# Side-chain changes in a nanobody against a bacterial Mov34/MPN/PAD-1 family protein

Target, a bacterial Mov34/MPN/PAD-1 family protein: MTEHSTAPSVSITDSALAAIASESRRSADGLETGGILLGTESPNGISVRHAGGPGPNARRAPRRFLRDLQHAQQLAAEAWTRDGSQWIGEWHTHPSGDLAPSDLDLDSYLRHLHDPDLRLDRFVAIIVGGVSDHDPIAATWLIERHQAQAMSLRREHE

Starting nanobody, numbered sequentially along the chain: DVQLVESGGGVVQPGGSLRLSCVASGYTGIFSSMGWYRQAPGKEREKVAHIYRYDLKLYADSAKGRFTISRDESKNTVYLQMNSLRPEDTAAYYCRAFDNERNVYYWGQGTLVTVSS

Here is the predicted structure of the unmutated complex.
Amino acid sequence: MTEHSTAPSVSITDSALAAIASESRRSADGLETGGILLGTESPNGISVRHAGGPGPNARRAPRRFLRDLQHAQQLAAEAWTRDGSQWIGEWHTHPSGDLAPSDLDLDSYLRHLHDPDLRLDRFVAIIVGGVSDHDPIAATWLIERHQAQAMSLRREHE
Amino acid sequence: DVQLVESGGGVVQPGGSLRLSCVASGYTGIFSSMGWYRQAPGKEREKVAHIYRYDLKLYADSAKGRFTISRDESKNTVYLQMNSLRPEDTAAYYCRAFDNERNVYYWGQGTLVTVSS
Repeated sequence: MTEHSTAPSVSITDSALAAIASESRRSADGLETGGILLGTESPNGISVRHAGGPGPNARRAPRRFLRDLQHAQQLAAEAWTRDGSQWIGEWHTHPSGDLAPSDLDLDSYLRHLHDPDLRLDRFVAIIVGGVSDHDPIAATWLIERHQAQAMSLRREHE
Repeated sequence: DVQLVESGGGVVQPGGSLRLSCVASGYTGIFSSMGWYRQAPGKEREKVAHIYRYDLKLYADSAKGRFTISRDESKNTVYLQMNSLRPEDTAAYYCRAFDNERNVYYWGQGTLVTVSS
């Protein structure tokens, strides 16, 4: 059994979590929504500082979400300027309530991890199955080239 | 038309081994994922093992350490090597392939695995 005591933790700011919860309510229409995750990564932890929305040209479907790439690029540039945050992952809703990445999600994550221009070693995915009392009902996943595993998500207060 | 055909099922004693194969025909590309589900009588169908692009392999907890998935992309074939079989592994085993371009799943007809003395 692989222990996770030395693995990086994943944390999220209250503002990023609130942004995810607010946008997630749109999935009451039965369509996925989401955006990119921006933050910092170190050997000891991953901090999600900002969560973007879908953008005006996103494509939403019951089991598929394609974010607006131009919008995502602009958000990443703004986050870097603001506080040095980098693109570290993505989030989206599953209207079904399923908290695991789909085959389509995993295919997309693996393409990103194997793209030499992106230079990503890890990719954080937050899958949201609902919202309860203003908090998202979600699972957090850490995807690497040869491994995918569920992670605890800790709040960091701003 | 895409068809998935499973083979390699059968009757085996506890502790034995079987190797399942699933051959896809009617598809000219490489599936973004291929893998195995199983369904025992009276139970819901469950994932067993799946292989994704770039050889990412994911296993159900019940399969880890005993089952190994592999793929021969030149033959559009996925394999499941099942070792240390137990009576609770008795089920119909179904191959599934995912075409990410069409966002479509394809299923095989299943092959029966029975583990009993």

The structures and binding effects described here all come from computer predictions, and none was measured.

## Variant 1: Leu56 to Phe

Changing Leu56 to Phe in the nanobody's CDR2 strengthened predicted binding. The leucine had rested against the target's Leu110, His146 and Gln147. Phenylalanine kept those neighbours and reached Arg145 and Ala148 too, while nanobody Tyr54 came to lie against target Arg111. A broad, flat ring probably covered more of this patch, which spans a helix, a loop and a strand. This became the best design so far.

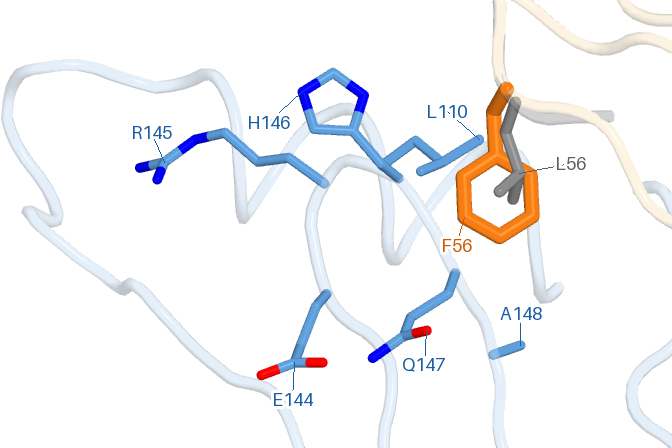
Leu56 to Phe, with the old side chain in gray, the new one in orange, and target Leu110 and Glu144 through Ala148 in blue. Only one of the repeated predictions is pictured each time, with dashes for its possible hydrogen bonds; the text counts only contacts that most of the models share.

## Variant 2: Phe56 to Ile and Phe98 to Leu

With Phe56 changed to Ile and Phe98 to Leu, predicted binding was much weaker. The first ring had covered the target's Leu110 patch, and the second, in CDR3, had lain against target Asp103 and Leu104. The variant could not be placed reliably on the target, leaving no new contacts to interpret. Lost aromatic surface was a plausible cause, though the two changes could not be separated. Both phenylalanines stayed.

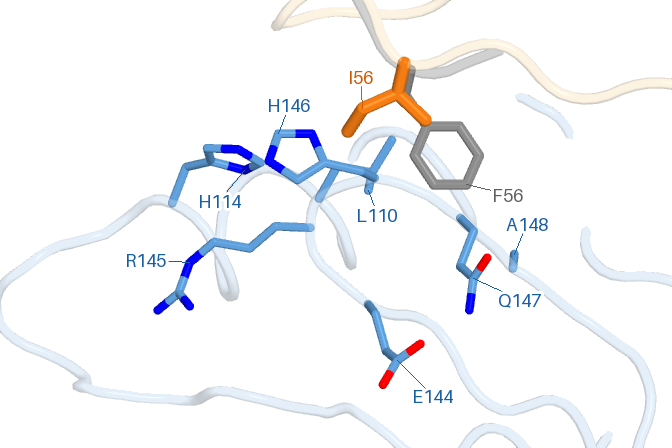
Phe56 to Ile near target Leu110, His114 and Glu144 through Ala148.

## Variant 3: Asn103 to Gly

Predicted binding weakened when the nanobody's Asn103, in CDR3, was changed to Gly. Asparagine had only grazed target Arg63 and Leu104, and glycine made no consistent contact. So small a loss hardly explained the result; glycine may have made the loop too flexible. Asn103 was retained.

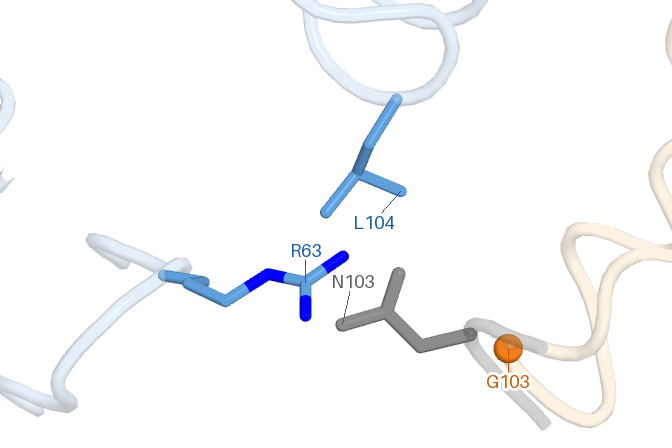
Nanobody Asn103 to Gly near target Arg63 and Leu104.

## Variant 4: Asn100 to Ser

Asn100 to Ser, also in CDR3, gave stronger predicted binding. Serine preserved the asparagine's hydrogen bond to target Asp107 and sat snugly against that residue. Nanobody Tyr105 gained a hydrogen bond to target Asp103 as Ser33 lost one, and nanobody Arg53 drew near the similarly charged target Arg111. The shorter donor may have let the loop settle more comfortably on the acidic part of the helix. Ser100 joined Phe56 in the best design so far.

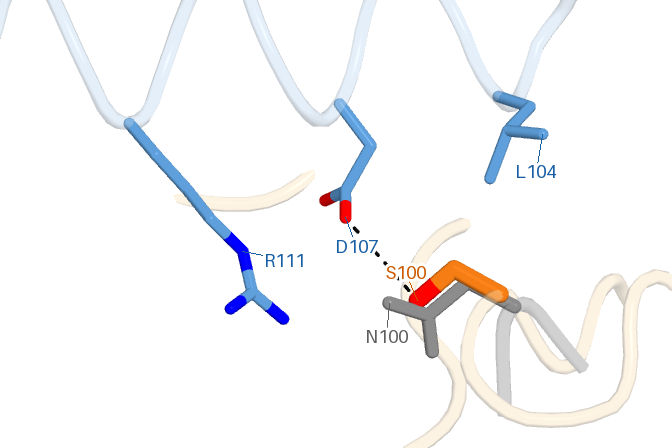
Asn100 to Ser beside target Leu104, Asp107 and Arg111.

## Variant 5: Tyr54 to Leu

Replacing Tyr54 with Leu in CDR2 made predicted binding much weaker. Tyrosine had lain across target Leu110 and His114, whereas leucine touched only His114. Nanobody Arg53 now pressed against target Asp107, and Ser100 hydrogen-bonded to target Arg111, but these gains did not compensate. The ring's reach along the helix seemed to matter more than hydrophobicity alone, and Tyr54 was kept.

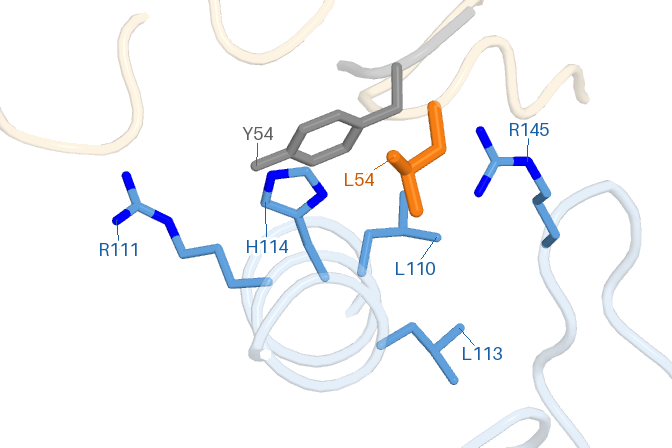
Tyr54 to Leu, with target Leu110, Arg111, Leu113, His114 and Arg145.

## Variant 6: Tyr52 to Ile and Ser100 to Leu

Together, Tyr52 to Ile and Ser100 to Leu sharply weakened predicted binding. In CDR2, Tyr52 had hydrogen-bonded to target Asp103 while leaning on it and on Leu106 and Leu110. Isoleucine held only the leucines. Leu100 could not replace serine's bond to target Asp107 and merely brushed the surface.

Nanobody Ser33 and His50 picked up hydrogen bonds to target Asp103, while Tyr105 lost its own. Each change removed a hydroxyl facing a carboxylate, so either could have been costly. Neither was carried forward.

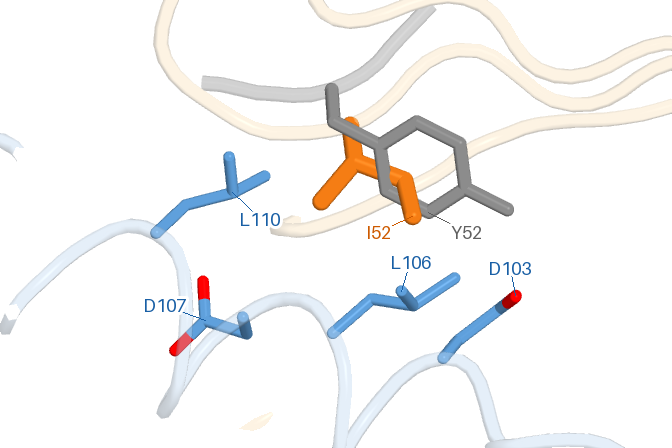
Tyr52 to Ile facing target Asp103, Leu106, Asp107 and Leu110.

## Variant 7: Tyr52 to Arg

Tyr52 to Arg left predicted binding weaker. Arginine covered the same target residues as tyrosine, hydrogen-bonded to the backbone of Asp103, and formed salt bridges with Asp103 and Asp107. Nanobody Tyr54 and Lys57 also gained backbone hydrogen bonds with target His146.

However, the neighbouring Arg53 lost its salt bridge to target Asp107, and Phe56 slipped off target Arg145. The new arginine may have competed for an aspartate that already had a partner, shifting CDR2 in the process. The tyrosine remained.

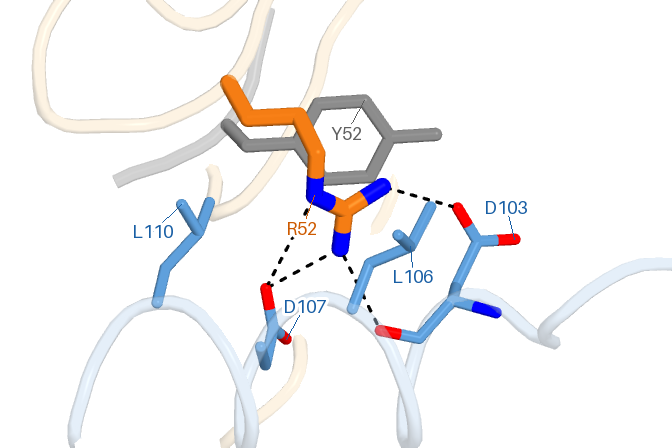
Tyr52 to Arg alongside target Asp103, Leu106, Asp107 and Leu110.

## Variant 8: Ser32 to Ala and Ser33 to Leu

Two changes in CDR1, Ser32 to Ala and Ser33 to Leu, produced stronger predicted binding. Alanine sat against target Asp107 as serine had, and Leu33 made firm contact with target Asp103, which Ser33 had scarcely reached. The gain came even though nanobody Arg96 lost its salt bridge to that aspartate and Ser100 eased away from target Asp107, keeping its hydrogen bond.

Better filling of the space by the helix was a reasonable explanation, but neither change was tested alone. Both entered the best design so far.

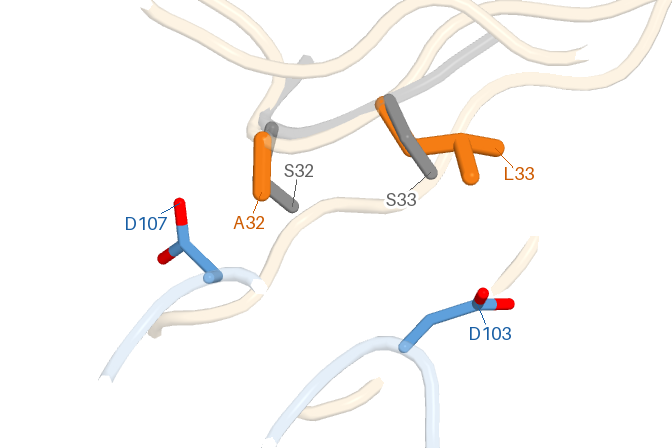
Ser32 to Ala and Ser33 to Leu next to target Asp103 and Asp107.

## Variant 9: Tyr54 to Arg and Leu58 to Gly

Predicted binding became much weaker with Tyr54 changed to Arg and Leu58 to Gly. Tyr54 had spanned target Leu110, Arg111 and His114, while Leu58 had only skimmed target Leu106. No dependable binding position emerged for the variant. Swapping a ring for a positive charge beside target Arg111 could have been unfavorable, and glycine might also have loosened CDR2. Both changes were dropped.

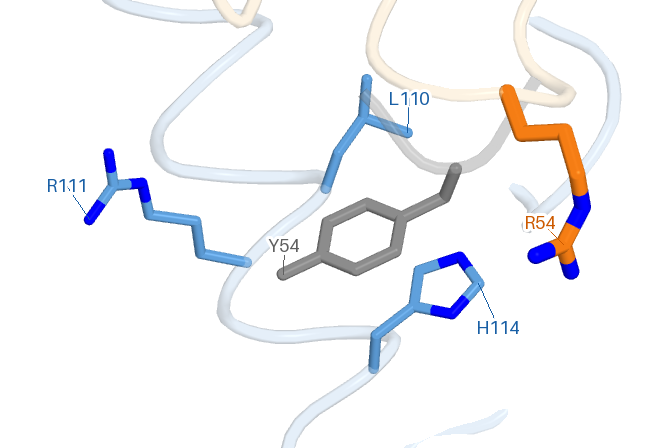
Tyr54 to Arg, laid onto the earlier design's pose, with target Leu110, Arg111 and His114.

## Variant 10: Asn103 to Asp

Changing the nanobody's Asn103 to Asp left predicted binding about the same. The asparagine had no persistent contact by this stage, and aspartate formed a salt bridge with target Arg63. An ion pair at the rim of an interface often gains little over contact with water, which may have applied here. The change was not adopted.

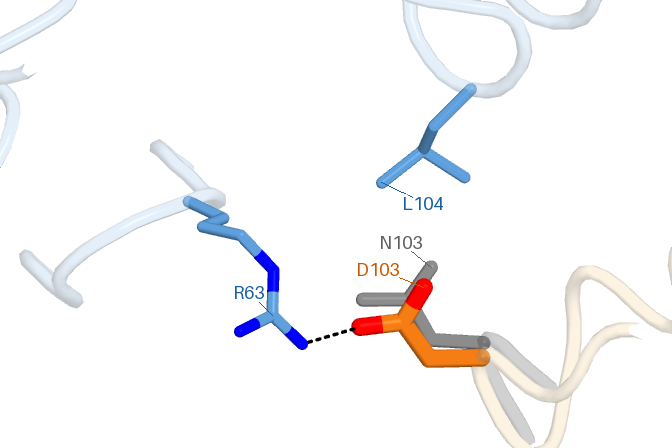
Nanobody Asn103 to Asp near target Arg63 and Leu104.

## Variant 11: Ala32 to Gly and Phe56 to Ile

Combining Ala32 to Gly with Phe56 to Ile gave far weaker predicted binding. Glycine retained little of alanine's contact with target Asp107. Isoleucine still met target Leu110 and His146 but fell short of Arg145, Gln147 and Ala148. Nanobody Tyr54 also left target Arg111, and extra packing by Arg53 and Ser100 did not make up the difference. The shrunken footprint at position 56 looked the likelier cause, although this pair alone could not establish that. The best design so far stood.

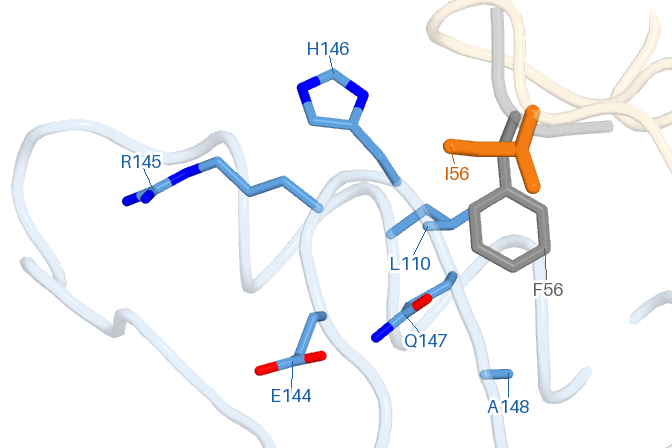
Phe56 to Ile against target Leu110 and Glu144 through Ala148.

## Variant 12: Arg53 to Asp and Ser100 to Phe

Arg53 to Asp, paired with Ser100 to Phe, greatly weakened predicted binding. Arg53 had formed a salt bridge with target Asp107 while sitting near the positive Arg111. Aspartate reversed this, pairing with Arg111 but facing the negative Asp107. Phe100 lay against target Leu104 and Asp107 without serine's hydrogen bond.

Nanobody Arg96 regained its salt bridge, but Ala32, Tyr52 and Tyr54 each lost some packing. Both changes took a polar partner away from target Asp107, which may explain the outcome, and neither was kept.

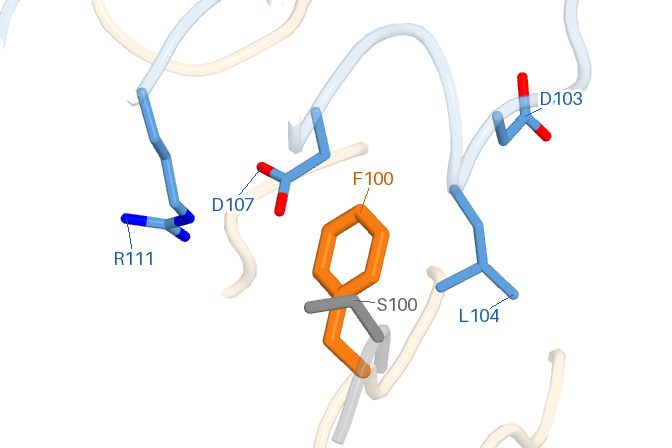
Ser100 to Phe among target Asp103, Leu104, Asp107 and Arg111.

## Variant 13: Phe56 to Asp

With Phe56 changed to Asp, predicted binding was much weaker. The ring's broad contact with target Leu110 and Arg145 through Ala148 gave way to a complex too uncertain to interpret. A short, charged side chain was presumably a poor cover for that surface, even with a target arginine nearby. Phe56 stayed.

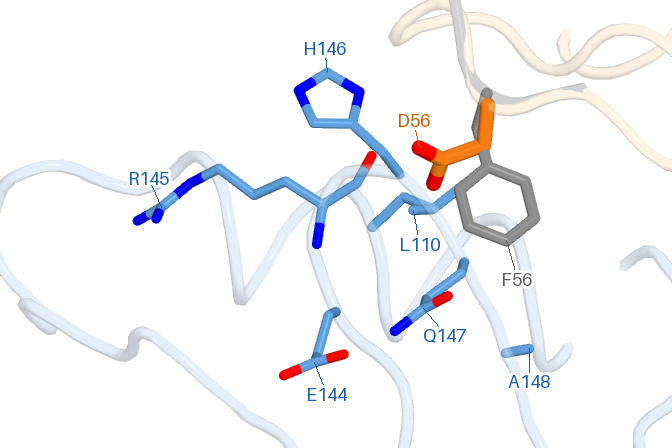
Phe56 to Asp, laid onto the earlier design's pose, with target Leu110 and Glu144 through Ala148.

## Variant 14: Ala32 to Gly

On its own, Ala32 to Gly made no appreciable difference to predicted binding. Contact with target Asp107 faded at this position, while nanobody Arg53 settled against target Arg111. The methyl group thus appeared dispensable, pointing to Phe56 to Ile as the main problem in variant 11. Ala32 was left in place.

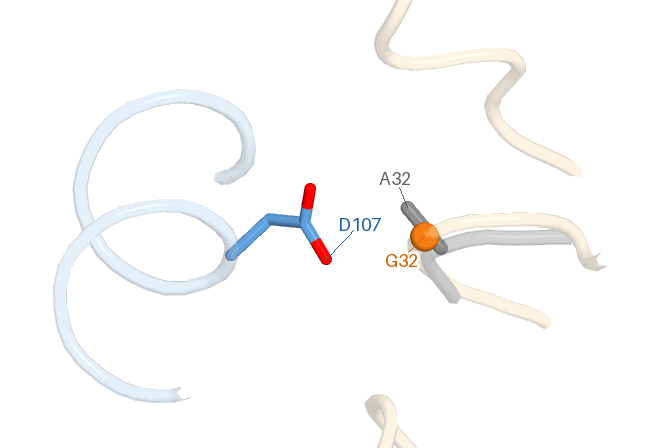
Ala32 to Gly beside target Asp107.

## Variant 15: Glu101 to Asp

Predicted binding was essentially unchanged by Glu101 to Asp in CDR3. Glutamate had grazed target Arg64, and aspartate grazed Arg64 and Arg111. Neither formed a salt bridge, so the length of this peripheral acid probably mattered little. Glu101 was retained.

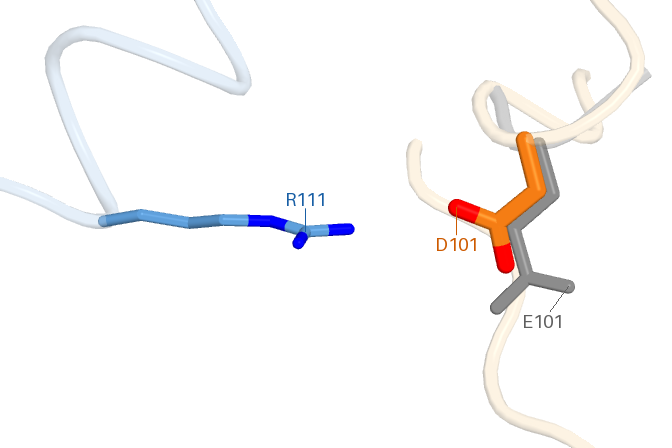
Glu101 to Asp near target Arg111.

## The final design and what the target wants

Variant 8 was the best overall, carrying Ser32 to Ala, Ser33 to Leu, Leu56 to Phe and Asn100 to Ser. Its predicted binding was much stronger than the starting nanobody's, and its interface was modelled with confidence.

Final nanobody: DVQLVESGGGVVQPGGSLRLSCVASGYTGIFALMGWYRQAPGKEREKVAHIYRYDFKLYADSAKGRFTISRDESKNTVYLQMNSLRPEDTAAYYCRAFDSERNVYYWGQGTLVTVSS

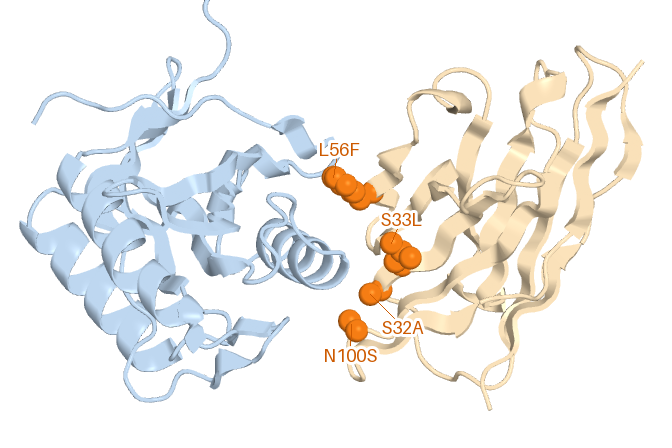
The final complex, with the target in pale blue, the nanobody in pale orange, and side chains that differ from the start as orange spheres.

The predictions favored a binder that follows the target helix from Asp103 to His114, with polar partners at the acidic end and aromatic rings at the other. Target Asp103 took hydrogen bonds from nanobody Tyr52 and Tyr105, with Leu33 and Phe98 packed against it. Target Asp107 was served by a positive charge, Arg53, and a small donor, Ser100. Farther along, nanobody Tyr54 covered target Leu110, Arg111 and His114, and Phe56 bridged from Leu110 to the stretch from Arg145 to Ala148.

The predictions argued against replacing the rings at nanobody positions 52, 54 and 56 with aliphatic or charged side chains, against stripping target Asp107 of its polar partners, and against glycine at nanobody position 103. Position 32 tolerated glycine as well as alanine, and position 101 accepted either acid. New salt bridges brought no predicted gain when they lay at the rim or displaced an existing one.